# Editing a helical minibinder against an H-NS-like protein

A phenylalanine beside an isoleucine, at the end of a helical stretch, is the landmark of this binding site. It belongs to the target, a DNA-binding protein H-NS-like C-terminal domain-containing protein from Chromatiales. The binder has 78 residues and meets it with two helices.

Target sequence: MSQFDVKNLSADELKKLVNDAEQALRERSKQRVMELRREAEALANELNTSVADIFGLEKGSKQAGKKLPAKYMNPANPSQTWSGRGKRPNWLVDELNKGKKLEDFRI

Starting binder: SDNDDARRAAKRRLRELKDVKARKYREVADKINRIEAKKDPTDKDRIRLRIYESELEDLKEAIDQLDKLINELDKAEQ

Backbone model:
Amino acid sequence: MSQFDVKNLSADELKKLVNDAEQALRERSKQRVMELRREAEALANELNTSVADIFGLEKGSKQAGKKLPAKYMNPANPSQTWSGRGKRPNWLVDELNKGKKLEDFRI
Amino acid sequence: SDNDDARRAAKRRLRELKDVKARKYREVADKINRIEAKKDPTDKDRIRLRIYESELEDLKEAIDQLDKLINELDKAEQ
């Protein structure tokens, strides 16, 4: 019944045993890394943060991942958005200083 | 004999694999200890703890499986 009855293994069977054990550990590590990533990403979403922030891999990370509907967008760079809440982002302050109006960026 | 040499080599390699896992186990355990020593853990700390505890359990299982193989090879030698 024991899968670990090794007393009668040949030298070739012993080499195979070790190689199989090493391969199984390698595959387990792959599966566990993927599983941990999915779990960490789900938990980061619950806190409106990133996996890097949770584990201290980013310097000074904050609420940058907070999910609020964008109300304003920079047409020249659509990734630059603002919800209209809180402090105005630097891209918007820069554009306003150039003489553009807030309504120029409204979605 | 060739089988004796192969058995010794198998045990050596299995112990090397176990040592890697044991080192990782200690590193994760140290991280858990740091969180548990905090007076007022944050929500991020609680999430870290859950993830580290899952990793520790996986490492323990791997170490136990490697120990079982090493022990069976030791029994075969007498």

Every structure here is predicted, and every effect on binding is computed from a model's assessment of the interface rather than measured.

At the start, binder I47, R48, I51 and Y52, early in helix 2, cover a patch made of that phenylalanine, F55, and target A40, L43, L47 and I54. Helix 2 continues past target R32 and L25 to V6, while helix 1 lies along target A11, L14, V18 and E22. Each step edits the working design, meaning the best binder so far.

## 1. E61->Q, Q65->I, E72->A

Binder E61 and Q65 graze target R28, and binder E72 grazes target V6. What comes of replacing all three?

Predicted affinity holds steady, so the starting binder remains the working design. Q61 hydrogen-bonds to target R28, I65 brushes target F4 and R28, and A72 rests on F4. These contacts may be too peripheral to matter.

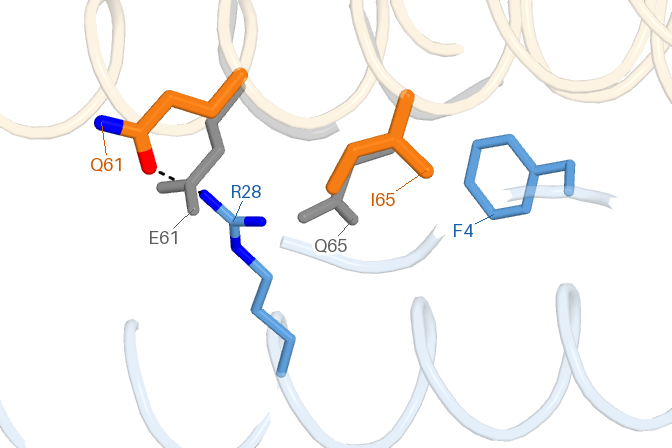
E61->Q and Q65->I near target F4 and R28, with old side chains gray, new ones orange and target residues blue. Throughout, dashed lines are the polar contacts of just the one model drawn; the text follows the consensus of the predictions, so the two can differ.

## 2. N3->V, R13->K, D58->Q

Binder N3 hydrogen-bonds to the backbone of target A11. Binder R13 touches target V18 and bonds to its N19 and E22, while binder D58 forms a salt bridge with target R32. How do edits here fare?

The calculation has no real preference, and the edits are dropped. All those polar bonds disappear, though K13 still meets target V18 and Q58 target R32. Water competes for such bonds, which may explain their apparently small value.

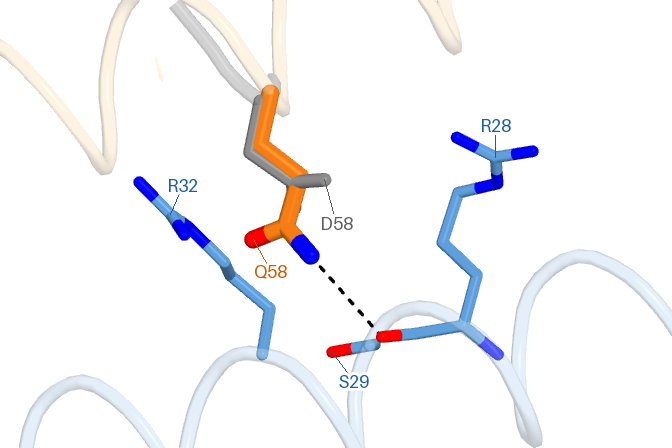
D58->Q beside target R28, S29 and R32.

## 3. D43->L, E55->Y

Binder D43 leans on target L47, and binder E55 has no lasting partner. What happens when these acids become leucine and tyrosine?

The variant comes out level in the prediction and is set aside. The new leucine keeps the contact with target L47, and Y55 reaches target L36. Added hydrophobic contact is apparently not always enough.

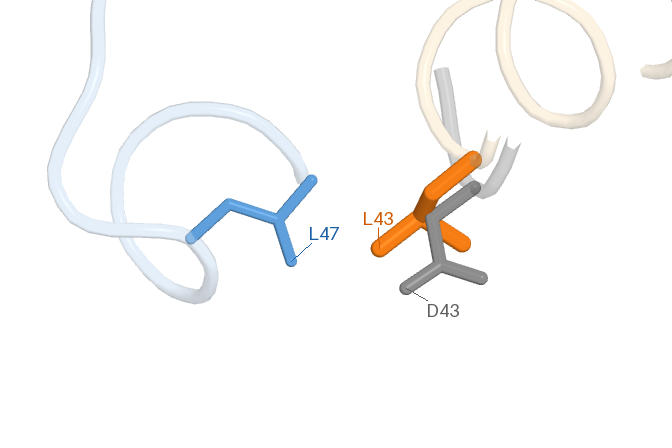
D43->L beside target L47.

## 4. L17->I, E61->Q, A76->D

Binder L17 lies against target E22, binder E61 skims target R28, and binder A76 sits on target V6 and K7. Where does this combination land?

Predicted affinity is about the same, and nothing is kept. I17 and D76 retain the old partners, while Q61 hydrogen-bonds to target R28 and R32. As in step 1, new hydrogen bonds from position 61 bring no evident benefit.

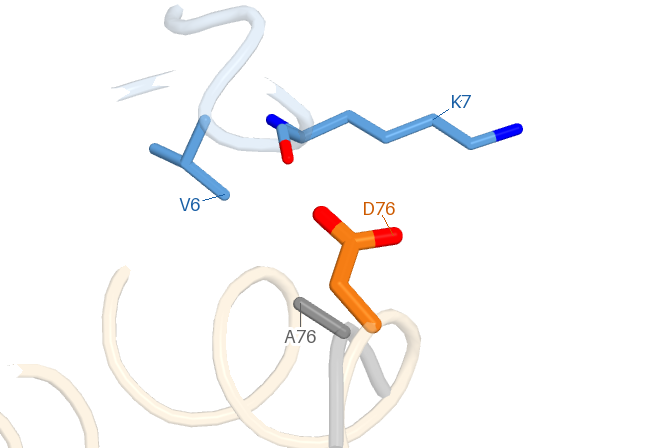
A76->D with target V6 and K7.

## 5. D2->Y, A6->R, R50->M

Binder A6 nestles against target A11 and L14. Binder D2 just reaches target A11, as binder R50 does target E39 and L43. What follows from changing them together?

Predicted affinity falls sharply, and the variant is discarded. The model cannot place this binder reliably, so its contacts cannot be read. A long, charged arginine may not fit the small hydrophobic space that alanine occupies, but the other edits could share the blame.

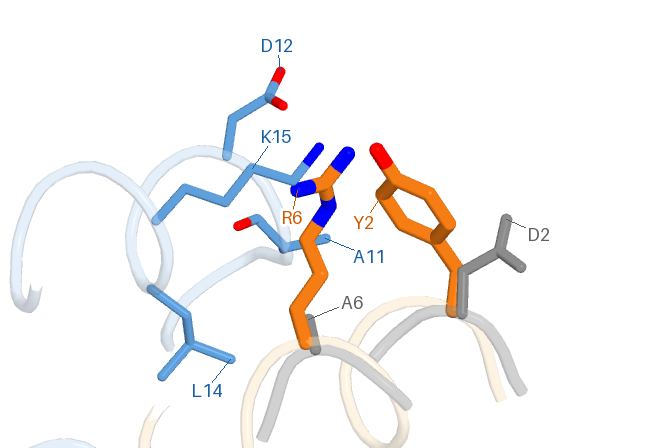
A6->R and D2->Y, with the variant laid onto the earlier design's pose, near target A11, D12, L14 and K15.

## 6. D58->N, E72->Y, L73->I

Binder D58 pairs with target R32. Binder L73 presses on target V6, which binder E72 only brushes. How does the prediction respond to these edits?

It hardly moves, and the working design stands. N58 trades the salt bridge for a hydrogen bond to target R28. Y72 covers target V6, while I73 turns to target L14 and L17, suggesting that this end accepts more than one hydrophobic arrangement.

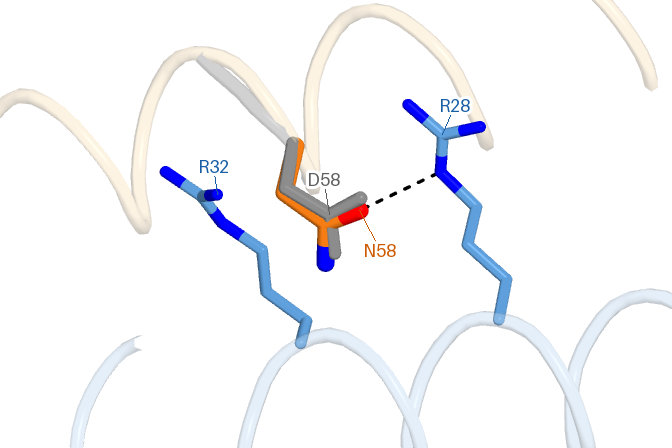
D58->N with target R28 and R32.

## 7. R48->V, A62->V

Binder R48 lies across target I54 and F55 and hydrogen-bonds to the I54 backbone. Binder A62 lightly meets target L25 and R28. What does valine do at both positions?

The pair is neither favored nor disfavored by the calculation, and is left behind. V48 loses the hydrogen bond but keeps both hydrophobic partners, and V62 settles against target L25 and R28. Arginine's carbon chain may supply most of what position 48 needs, although the edits could also offset each other.

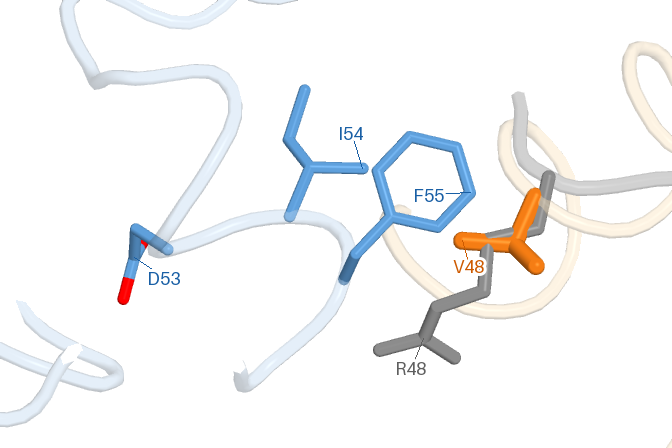
R48->V near target D53, I54 and F55.

## 8. L14->Q, D43->N, E72->S

Binder L14 contacts target V18, binder D43 contacts target L47, and binder E72 grazes target V6. What is the effect of three neutral, polar replacements?

Predicted affinity decreases, so they are rejected. Q14 leaves target V18 and hydrogen-bonds to target E22. N43 stays on target L47, and S72 bonds to the backbone of target F4. Since positions 43 and 72 tolerate other edits, the likeliest cause is the lost hydrophobic pairing of leucine with valine.

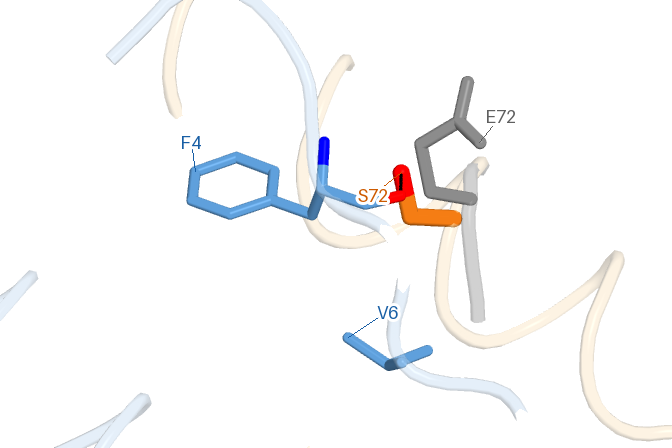
E72->S near target F4 and V6.

## 9. R50->Y, E55->L, A62->N

Binder R50 has faint contact with target E39 and L43, as binder A62 does with target L25 and R28. Binder E55 has no steady partner. How does this trio fare?

It comes out far ahead in the prediction and becomes the working design. Y50 lies on target L43 and hydrogen-bonds to target E39, L55 touches target L36 and P75, and N62 meets target L25. Binder R48 loses its backbone hydrogen bond.

Leucine may help by bridging hydrophobic residues far apart in the target's sequence, whereas the tyrosine of step 3 reaches only target L36. No edit is tested alone, however, so the credit belongs to the set.

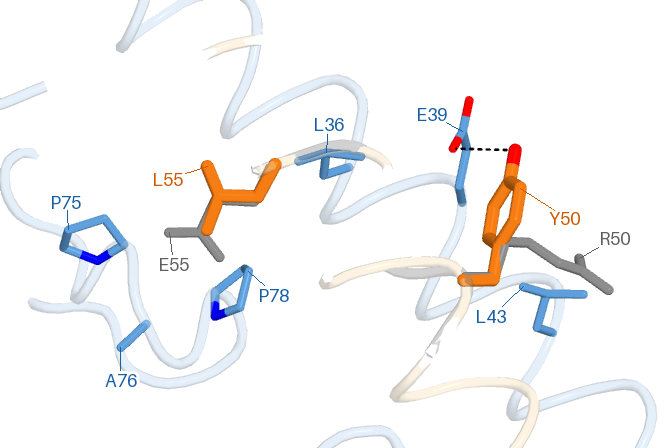
R50->Y and E55->L, with the old binder laid onto the new pose, among target L36, E39, L43, P75, A76 and P78.

## 10. N3->V, S54->G

Binder N3 now hydrogen-bonds to the backbone of target L9, and binder S54 rests on target L36. What happens without these polar side chains?

Predicted affinity rises, and both edits are carried forward. V3 only brushes target L9, A11 and L14, and G54 scarcely reaches target L36. Elsewhere, binder A6 gains contact with target L14, binder I47 gains target A44, and binder R48 recovers its backbone bond, while polar links to target R28, S29 and D53 vanish. Glycine may let the helix settle differently. N3->V also appears in the neutral step 2, but in another background, so neither edit is isolated.

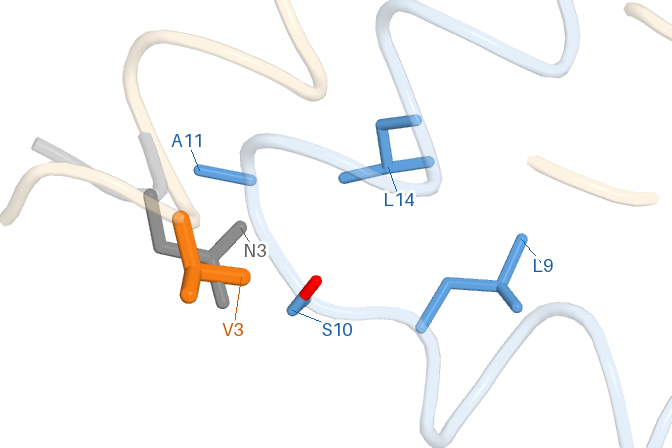
N3->V beside target L9, S10, A11 and L14.

## 11. K44->R, E72->S

Binder K44 touches target I54, and binder E72 now touches target Q3. Do arginine and serine shift the result?

Predicted affinity stays roughly where it is, and neither is adopted. R44 adds a salt bridge to target D53 and hydrogen bonds to target T49 and the D53 backbone, while S72 skims target V6. The cost of shedding water and ordering a flexible arginine may cancel the new bonds.

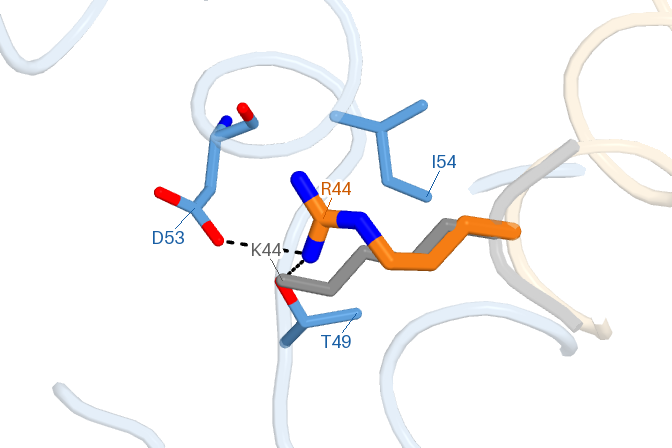
K44->R with target T49, D53 and I54.

## 12. I47->K, R48->K, E61->F

Binder I47 sits among target L43, A44, L47 and I54. Binder R48 holds target I54 and F55, and binder E61 has no stable contact. What do two lysines and a phenylalanine bring?

The variant is disfavored by the calculation and dropped. The binder shifts, and K47 forms a salt bridge with target E46, keeping only target L43 of its old partners. K48 loses target F55 and the backbone bond, while F61 finds target L25 and R28. A charge in the hydrophobic patch around position 47 is the most plausible cause, though the other edits may contribute.

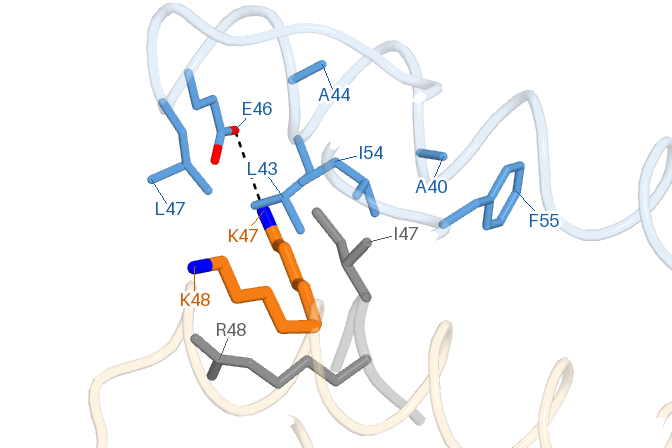
I47->K and R48->K among target A40, L43, A44, E46, L47, I54 and F55.

## 13. R7->S, D43->K, Y50->R

Binder R7 grazes target V6, K7 and L14, and binder D43 meets target L47. Binder Y50 bonds to target E39 and covers target L43. How do their replacements compare?

The prediction is close to a tie, so the working design is retained. S7 brushes target L14, K43 keeps target L47, and R50 forms a salt bridge with target E39. Tyrosine at 50 therefore seems dispensable here, which points toward positions 55 or 62 for the gain in step 9.

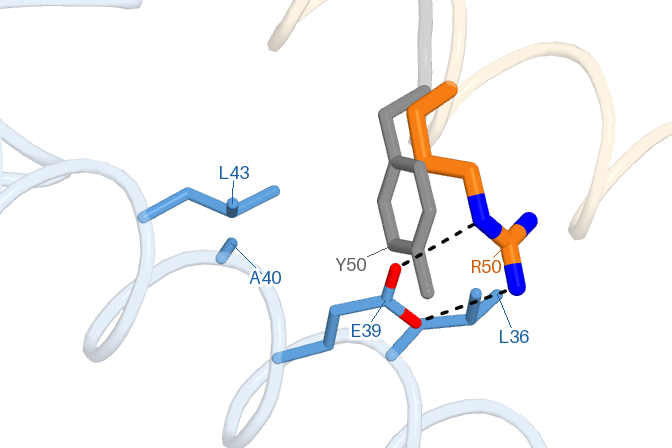
Y50->R near target L36, E39, A40 and L43.

## 14. Q65->I, E72->A

Binder Q65 now lies on target L25 and hydrogen-bonds to target R28, while binder E72 meets target Q3. What comes of making both nonpolar?

Predicted affinity neither rises nor falls appreciably, and the edits are not kept. I65 retains target L25 without the hydrogen bond, and binder A72 and K68 touch target F4. Small gains and losses may balance.

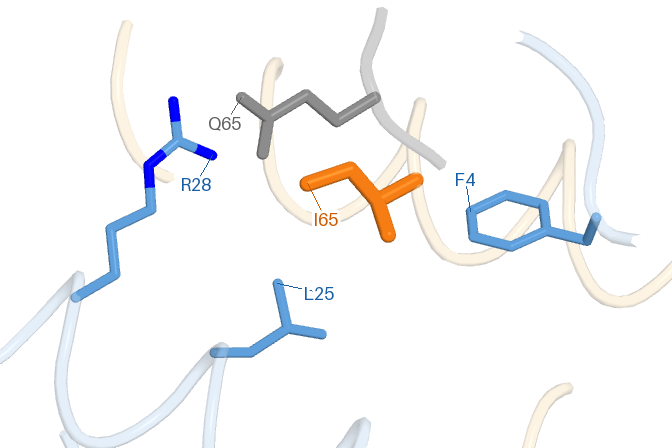
Q65->I with target F4, L25 and R28.

## 15. L17->I, I51->F, E77->G

Binder L17 rests on target E22, and binder I51 on target A40 and F55. Binder E77 has no regular partner. Which way, if any, does this step go?

Predicted affinity increases, and all three edits enter the working design. I17 keeps target E22, and G77 stays free. F51 now reaches target L36, R37, F55, M73 and P78, while binder K24 and E27 gain bonds to target D104 and K100, respectively. The larger ring probably fills space between the target's helical region and its C-terminal loop, although no variant tests it alone.

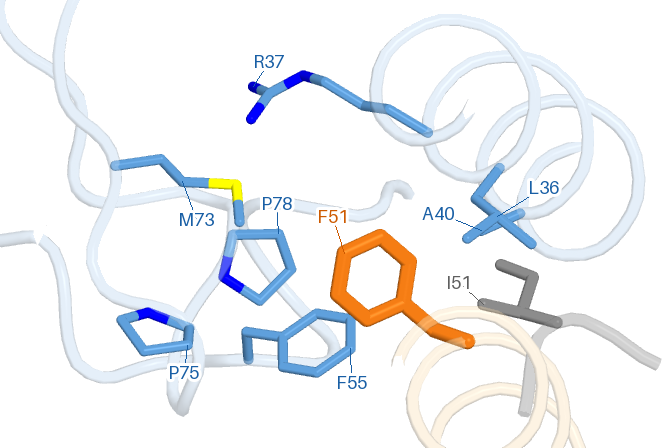
I51->F among target L36, R37, A40, F55, M73, P75 and P78.

## 16. R13->K, E57->Q, K68->E

Binder R13 touches target V18 and forms salt bridges with target E22 and E103. Binder E57 and K68 make no sustained contact. What does editing these charged residues do?

The calculation rates the two binders alike, and the edits lapse. K13 keeps target V18 but loses the bridges, Q57 stays free, and E68 meets target F4. New salt bridges from binder D58 and E61 to target R32 may compensate.

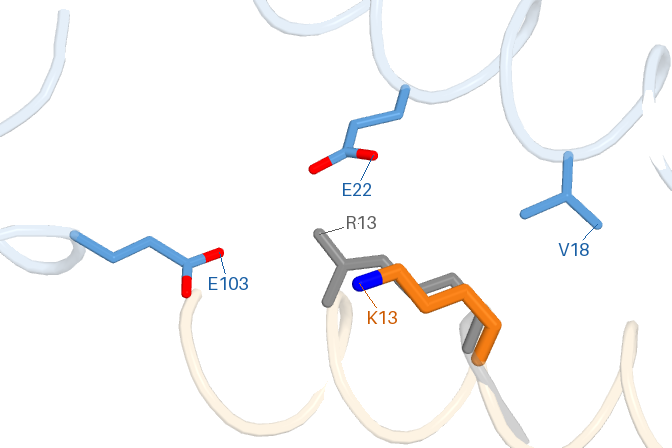
R13->K with target V18, E22 and E103.

## 17. E57->Q, K68->E

What if binder E57 and K68, both without a steady partner, receive the same edits while binder R13 stays?

Predicted affinity is again essentially unchanged, as is the working design. Q57 remains free, and E68 only skims target F4. Comparison with step 16 isolates R13->K and suggests that either basic residue serves there.

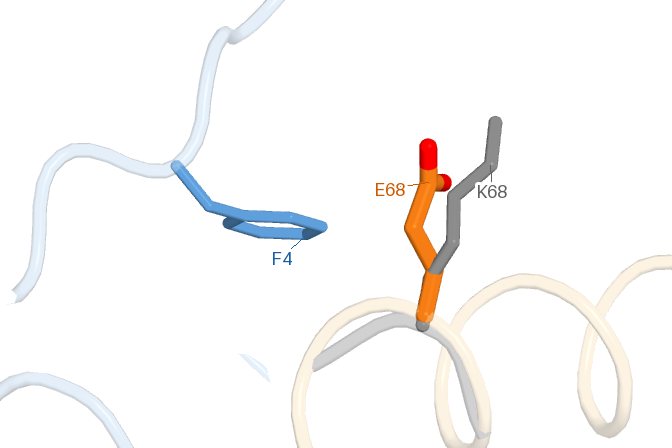
K68->E near target F4.

## 18. Y25->F, D58->Q, E72->A

Binder Y25 has no consistent contact, and binder E72 grazes target V6. Binder D58 touches target R32 and hydrogen-bonds to target S29. How does this set fare?

It comes out neither ahead nor behind in the prediction and is not adopted. F25 remains free, A72 brushes target F4 and V6, and Q58 lies against target S29 and R32 without the hydrogen bond. As in steps 2 and 6, position 58 appears not to need a charge.

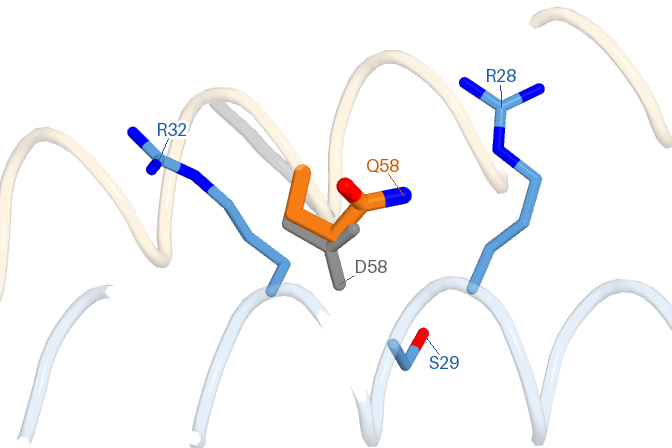
D58->Q with target R28, S29 and R32.

## The resulting design

The best design is the one from step 15, which comes out far ahead of the start in the prediction and has a confidently modelled interface. It carries R50->Y, E55->L and A62->N from step 9, N3->V and S54->G from step 10, and L17->I, I51->F and E77->G from step 15.

Final binder: SDVDDARRAAKRRLREIKDVKARKYREVADKINRIEAKKDPTDKDRIRLYFYEGLLEDLKENIDQLDKLINELDKAGQ

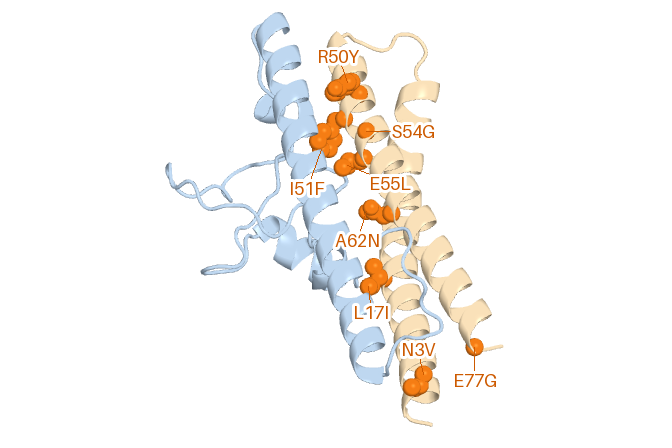
The whole final complex, with the target pale blue, the binder pale orange and side chains that differ from the start as orange spheres.

## What this target wants from a binder

Because the edits come in groups, the preferences of single positions are inferences. The predictions favor a hydrophobic core on binder helix 2: isoleucine at 47 for the patch around target L43, L47 and I54, phenylalanine at 51 for target L36, F55, M73 and P78, and leucine at 55 for target P75. Around that core, they accept arginine or valine at binder position 48, and tyrosine or arginine at 50, facing target E39. Glycine at 54 and asparagine at 62 belong to favored combinations. On helix 1, they favor keeping a small residue at 6, against target A11 and L14, and a hydrophobic one at 14, against target V18.

Binder positions 13, 43, 44, 58, 65 and 72 tolerate the replacements tried, and extra polar bonds at the rim bring little predicted affinity. The edits to avoid, as the predictions suggest, are those that put charged or polar side chains into the hydrophobic contacts at binder positions 6, 14 and 47, even where a new hydrogen bond or salt bridge forms in exchange.